Substitutions in a nanobody against a DUF1934 protein

The target is a DUF1934 domain-containing protein from Sporolactobacillaceae: MNNVNRSYTDKQAADFQQPVMIHLISKVMRPDGPTEEMELYTDGVLYKKGAVFYLRYREEVKDIGPVDHTIKIQDGEGMILRKGPVAMRQPLKAGASTEGTYETPLGMMRTLTETDRCHVRWHEEQGCGHIDLGYHLYLQGQDVGWFHLNFQLKKAH

The starting nanobody, numbered sequentially along its chain, is: DVQLVESGGGLVNPGGSLRLSCAASGRPLSRADNGWFRQAPGKEREFVVAISPGGSTRDAVSLEGRFTISRDNAKNTVYLQINSLRPEDTAVYYCASAFLTTTKDTATDGVRIYWGQGTLVTVSS

Every structure and outcome here is a computed prediction, and none comes from an experiment.

Is predicted binding enhanced by A98F+T108S+R112G? No, it is diminished, and the starting design remains the parent. In the binder's CDR3, R112 forms a salt bridge with target D63, which glycine cannot keep, while A98 and T108 only graze the target. Losing that charge pair may matter, but the mutant cannot be placed reliably.

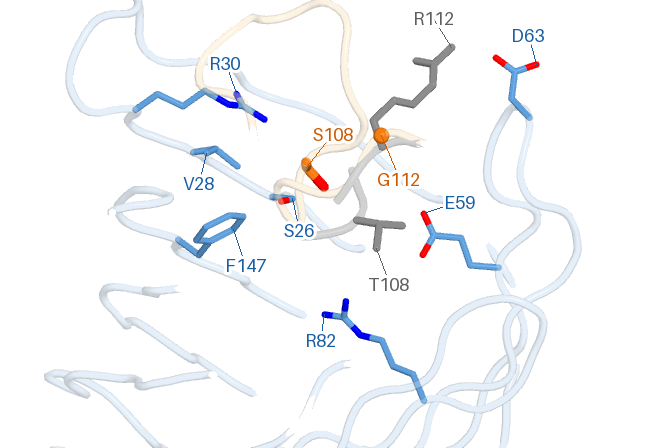
T108S and R112G are laid onto the parent's pose near target E59, D63 and R82, with old side chains gray, new ones orange and target residues blue. Throughout, dashed lines are the polar contacts of just the one model drawn; the text counts only contacts that most of the models share.

True or false: D109E+V111T makes the nanobody a weaker predicted binder. True, and the parent stays. Binder D109 pairs with target R82, and binder V111 rests against target Y102 and M109. The mutant has no dependable pose, but a longer acid could misalign the salt bridge, and threonine brings a hydroxyl to a largely nonpolar patch.

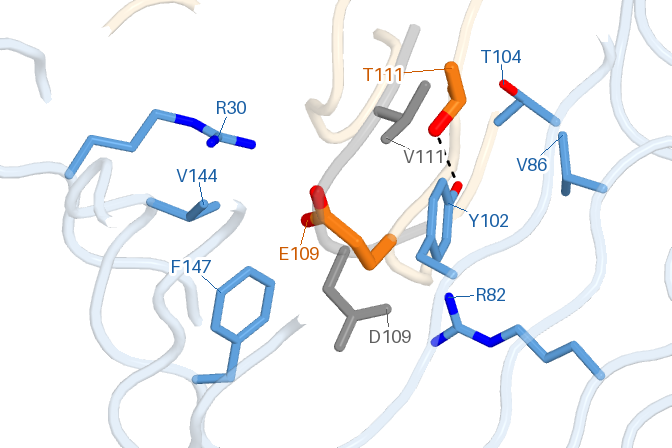
D109E and V111T are shown with target R82, V86, Y102 and F147.

What does S52D+T102I+T106S do to binding? It strengthens predicted binding, and this mutant becomes the parent. Binder T102 had no stable partner, whereas I102 meets target V28, a hydrophobic match. Binder T106 only brushed target R30 and V61, whereas S106 hydrogen-bonds to target E59 and sits against V61. Position 52 in CDR2 makes no lasting contact either way, so the CDR3 pair seems the likelier cause. Elsewhere, binder R31 gains a hydrogen bond to target Q142, while binder T101 loses its backbone bond to target R30.

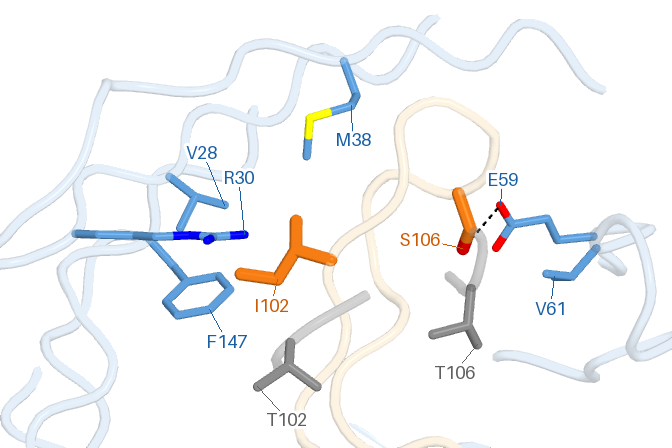
T106S and T102I are shown near target V28, E59 and V61, with the old binder laid onto the new pose.

Would A107P+T108I+V111L be considered an affinity-maturing change in the model? No, it erodes predicted affinity. Binder P107 keeps alanine's backbone bond to target S26 and touches more residues. I108 trades threonine's hydrogen bonds to target E59 and R82 for packing, and binder L111 shifts from target V86 and M109 toward T104. The added packing may not repay the lost polar bonds.

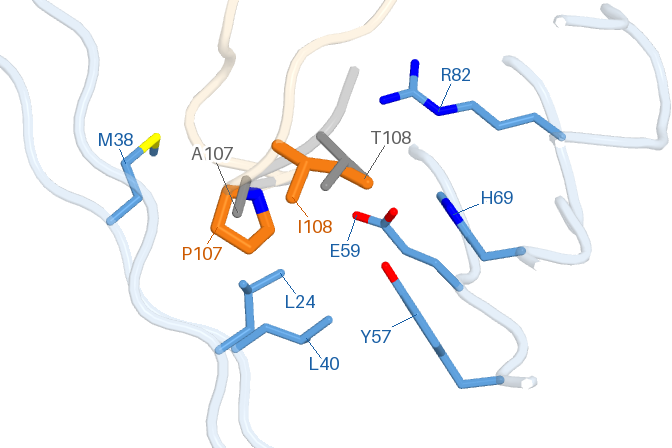
T108I and A107P appear beside target L24, L40, E59 and R82.

Following I102T+T103S+S106T, how does the binder compare with the parent? It is predicted to bind worse. Binder T102 gives up target V28, and binder T106 still bonds to target E59 but no longer leans on V61. New hydrogen bonds from S103 to target E36 apparently do not compensate. This supports the value of I102 and S106, without isolating either.

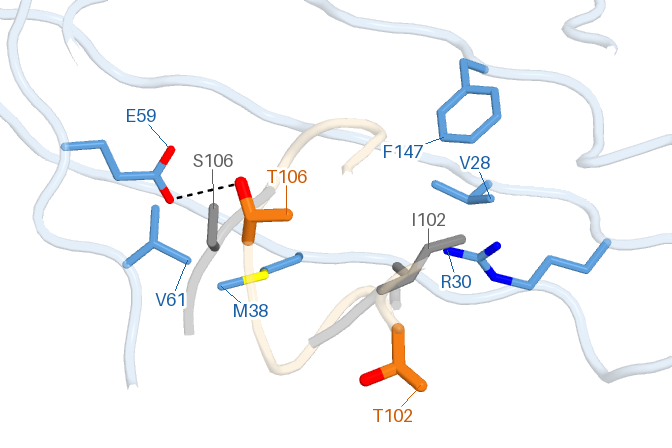
S106T and I102T are drawn with target V28, R30, E59 and V61.

Where does R58K+A107G+D109R stand relative to the parent? Far behind in predicted binding, with no trustworthy pose. In the parent, R58 bonds to the backbone of target L106, and A107 contacts target L24. Glycine removes that alanine's methyl group, and arginine at binder 109 could repel the nearby target R82.

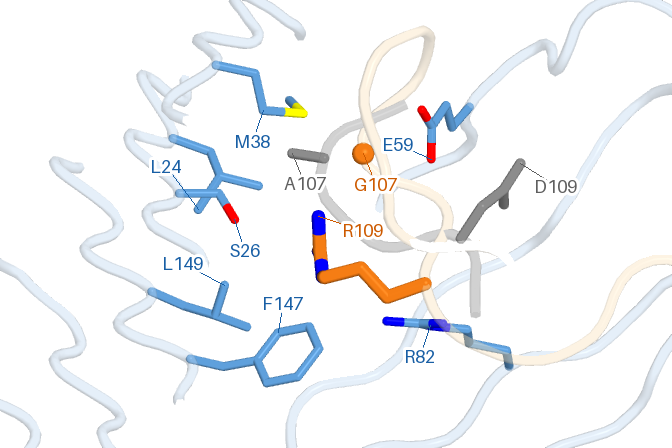
D109R and A107G are shown with target L24, S26 and R82.

Does T103K+S106N+A107L enhance predicted binding? No, it greatly diminishes it. Binder K103 skims target M38 as threonine did, while N106 loses serine's hydrogen bond to target E59. Binder L107 adds contacts with target M38, E39 and L40, but the bulkier pair may seat the loop less well.

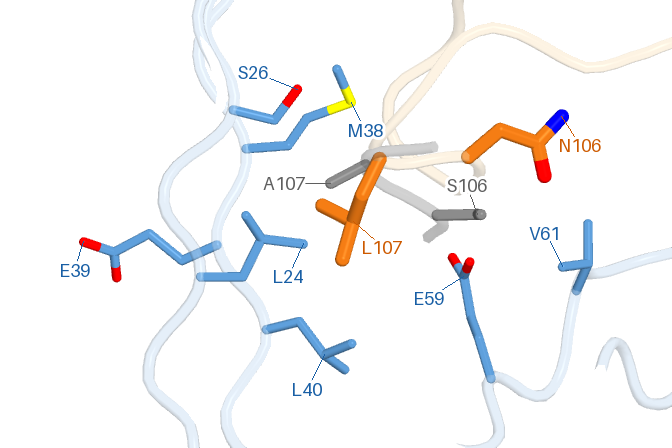
A107L and S106N appear with target L24, M38, L40 and E59.

True or false: R58K+D105E weakens predicted binding. False; it barely shifts, and the parent is kept. Binder E105 lies against target K62 just as aspartate did. In CDR2, K58 loses arginine's hydrogen bond to the backbone of target L106, suggesting that this bond is dispensable here.

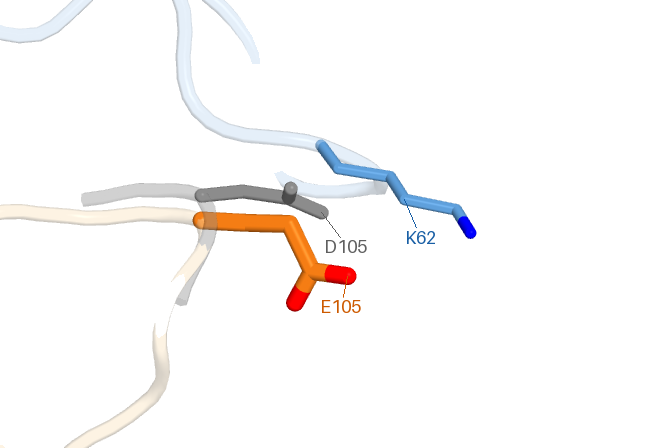
D105E is shown beside target K62.

What does A98M+A107S+V111M do to binding? It sharply weakens predicted binding. Binder M98 reaches target T104 and L106 as well as M109, S107 bonds to target E59 instead of S26, and M111 exchanges target M109 for T104. In CDR1, R31 and D33 lose their hydrogen bonds to target Q142 and Q140, so the long methionines may be shifting the binder.

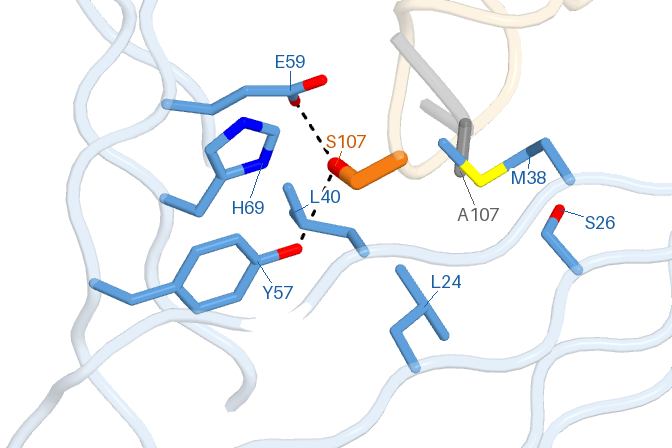
A107S is drawn with target L24, S26 and E59.

Would A98V+G110T count as maturing the modelled affinity? No, predicted affinity falls. Binder V98 adds contacts with target T104 and L106, while T110, like glycine, hardly reaches target R82 and Y102. Binder V111 and I113 lose target M109 and T104 respectively, perhaps because the branched valine displaces them.

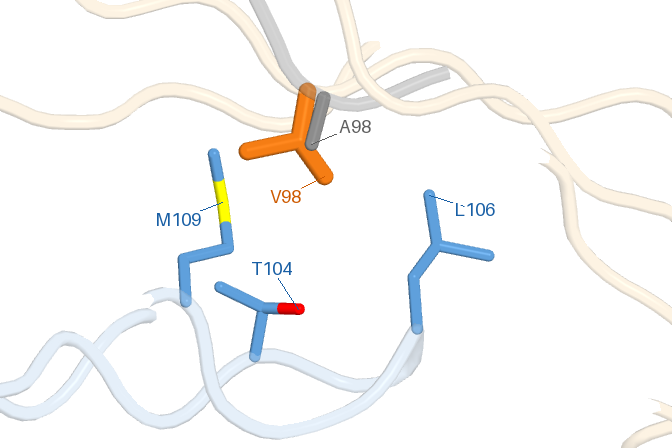
A98V appears with target T104, L106 and M109.

Following I102L+S106I+V111T, how does the binder compare with the parent? It is expected to bind far worse, and its placement is uncertain. Isoleucine cannot make serine's hydrogen bond to target E59, leucine changes the shape facing target V28, and threonine adds polarity beside target V86, Y102 and M109. Any of these could contribute.

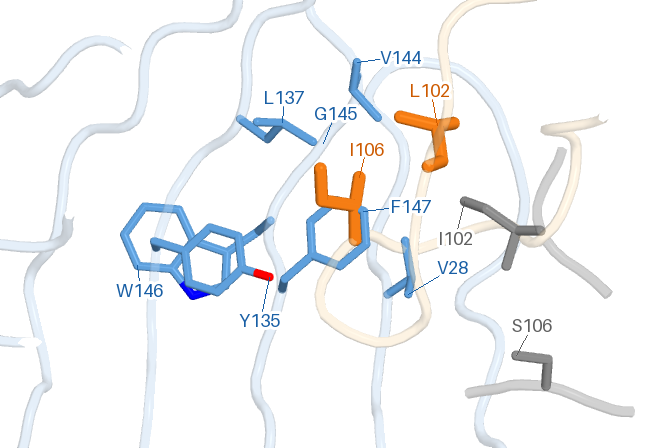
S106I and I102L are laid onto the parent's pose, with target V28, L137 and F147 drawn.

Where does A50Y+I102F stand against the parent? Far behind in predicted binding. Binder A50, in CDR2, lightly touches target L106, and I102 sits against target V28. Aromatic rings may be too large for one or both places, though no reliable structure emerges to show it.

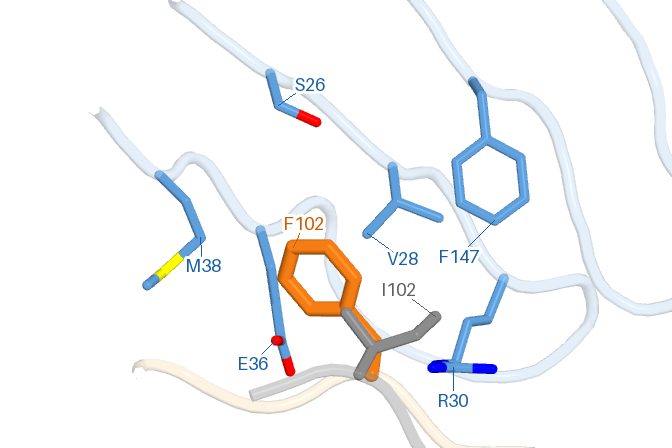
I102F is shown with target V28, R30 and F147.

Is predicted binding enhanced by G35A+R58N+K104M? No, it is much diminished, and the mutant finds no settled pose. Binder G35 only grazes target L106, K104 only grazes target E36 and M38, and R58's hydrogen bond seemed dispensable earlier. These contacts do not explain so large a loss.

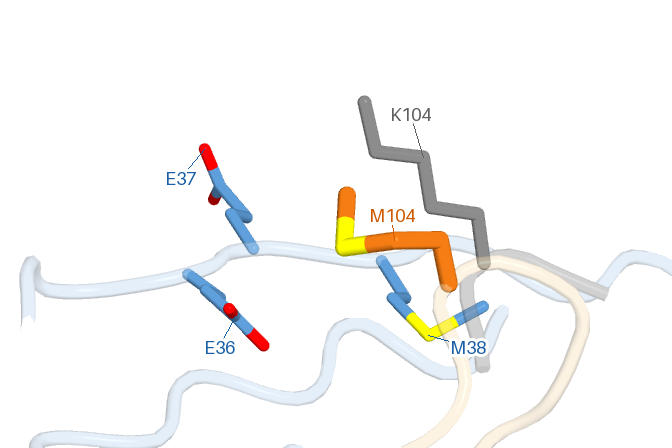
K104M appears beside target E36, E37 and M38.

True or false: G35D+S97N+T103V makes a weaker predicted binder. True, a far weaker one, with no credible placement. Binder G35 and S97 lie at the edge of target L106, and T103 at the edge of target M38. Larger polar groups may fit poorly beside that leucine, especially a charged aspartate.

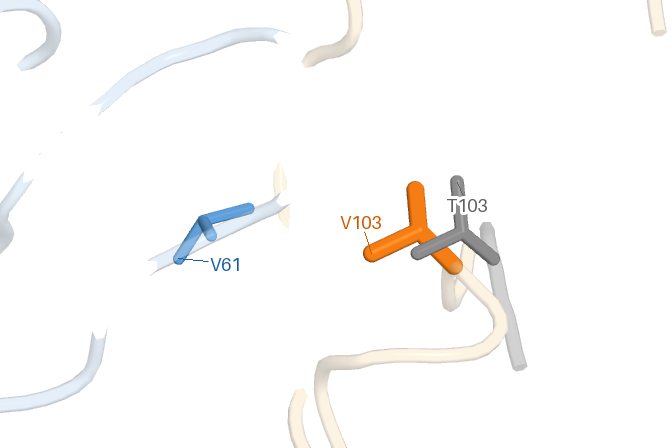
T103V is drawn with target V61.

What does L100R+I113L do to binding? It greatly weakens predicted binding. Binder R100 still meets target V144, but brings a charge to a nonpolar partner. L113 keeps target P105 while swapping V86 and T104 for I64. The CDR1 hydrogen bonds to target Q140 and Q142 also disappear, suggesting a disturbance beyond CDR3.

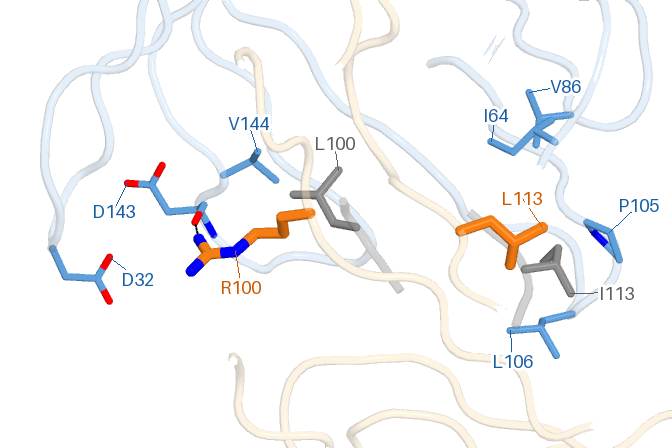
L100R and I113L are shown with target I64, V86, P105 and V144.

Would A107P+G110H be considered an affinity-maturing change in the model? Yes, predicted affinity rises greatly, and this mutant becomes the parent. Binder P107 retains target L24 and the backbone bond to S26, adds target L40, and may stiffen the loop. Where G110 scarcely met the target, histidine lies against target V61, I64 and V67. Since A107P also appeared in a losing mutant, covering this hydrophobic patch is a tempting explanation, but neither substitution is tested alone.

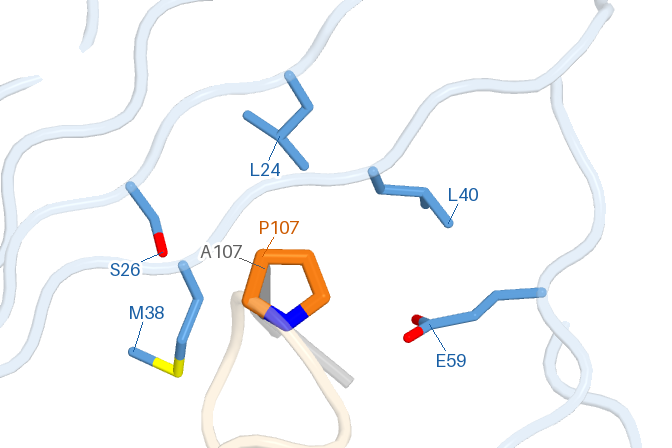
A107P appears with target L24, S26 and L40.

The best design overall carries S52D+T102I+T106S+A107P+G110H and is predicted to bind far better than the start: DVQLVESGGGLVNPGGSLRLSCAASGRPLSRADNGWFRQAPGKEREFVVAIDPGGSTRDAVSLEGRFTISRDNAKNTVYLQINSLRPEDTAVYYCASAFLTITKDSPTDHVRIYWGQGTLVTVSS

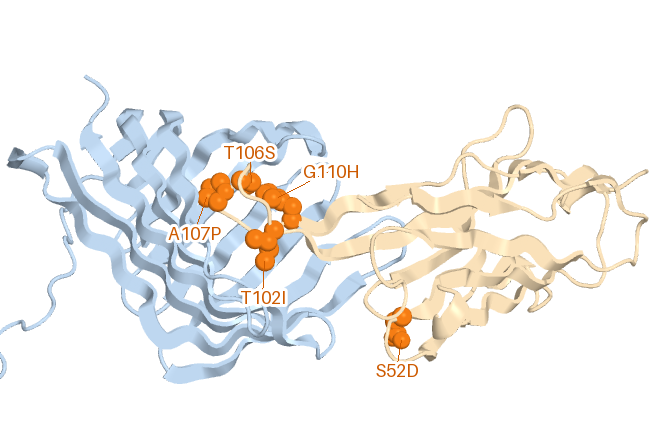
The whole final complex shows the target in pale blue and the binder in pale orange, with side chains that differ from the start as orange spheres.

What does this target want from a binder? The predictions favor a CDR3 that covers hydrophobic patches on the target's strands with closely fitted side chains. In the final model, binder I102 lies on target R30 and F147, P107 on target L24 and L40, and H110 on target V61, I64 and V67. The aliphatic L100, V111 and I113 together cover target V86, Y102, P105, M109 and V144, while framework F37 meets target P105 and L106.

They also favor polar anchors: a small hydroxyl at binder 106 for target E59, aspartate at 109 for target R82, and arginine at 112 for target D63. In CDR1, R31 and D33 bond to target Q142 and Q140, and the R31 bond is missing from every losing mutant with a reliable pose.

The predictions disfavor mutants that enlarge binder G35, A50 or A98, replace D109 or V111, put a charge at 100, or add bulk at 106. Because every mutant combines substitutions, these cautions are inferences. Extra contact often accompanies weaker predicted binding when existing hydrogen bonds are lost along the way.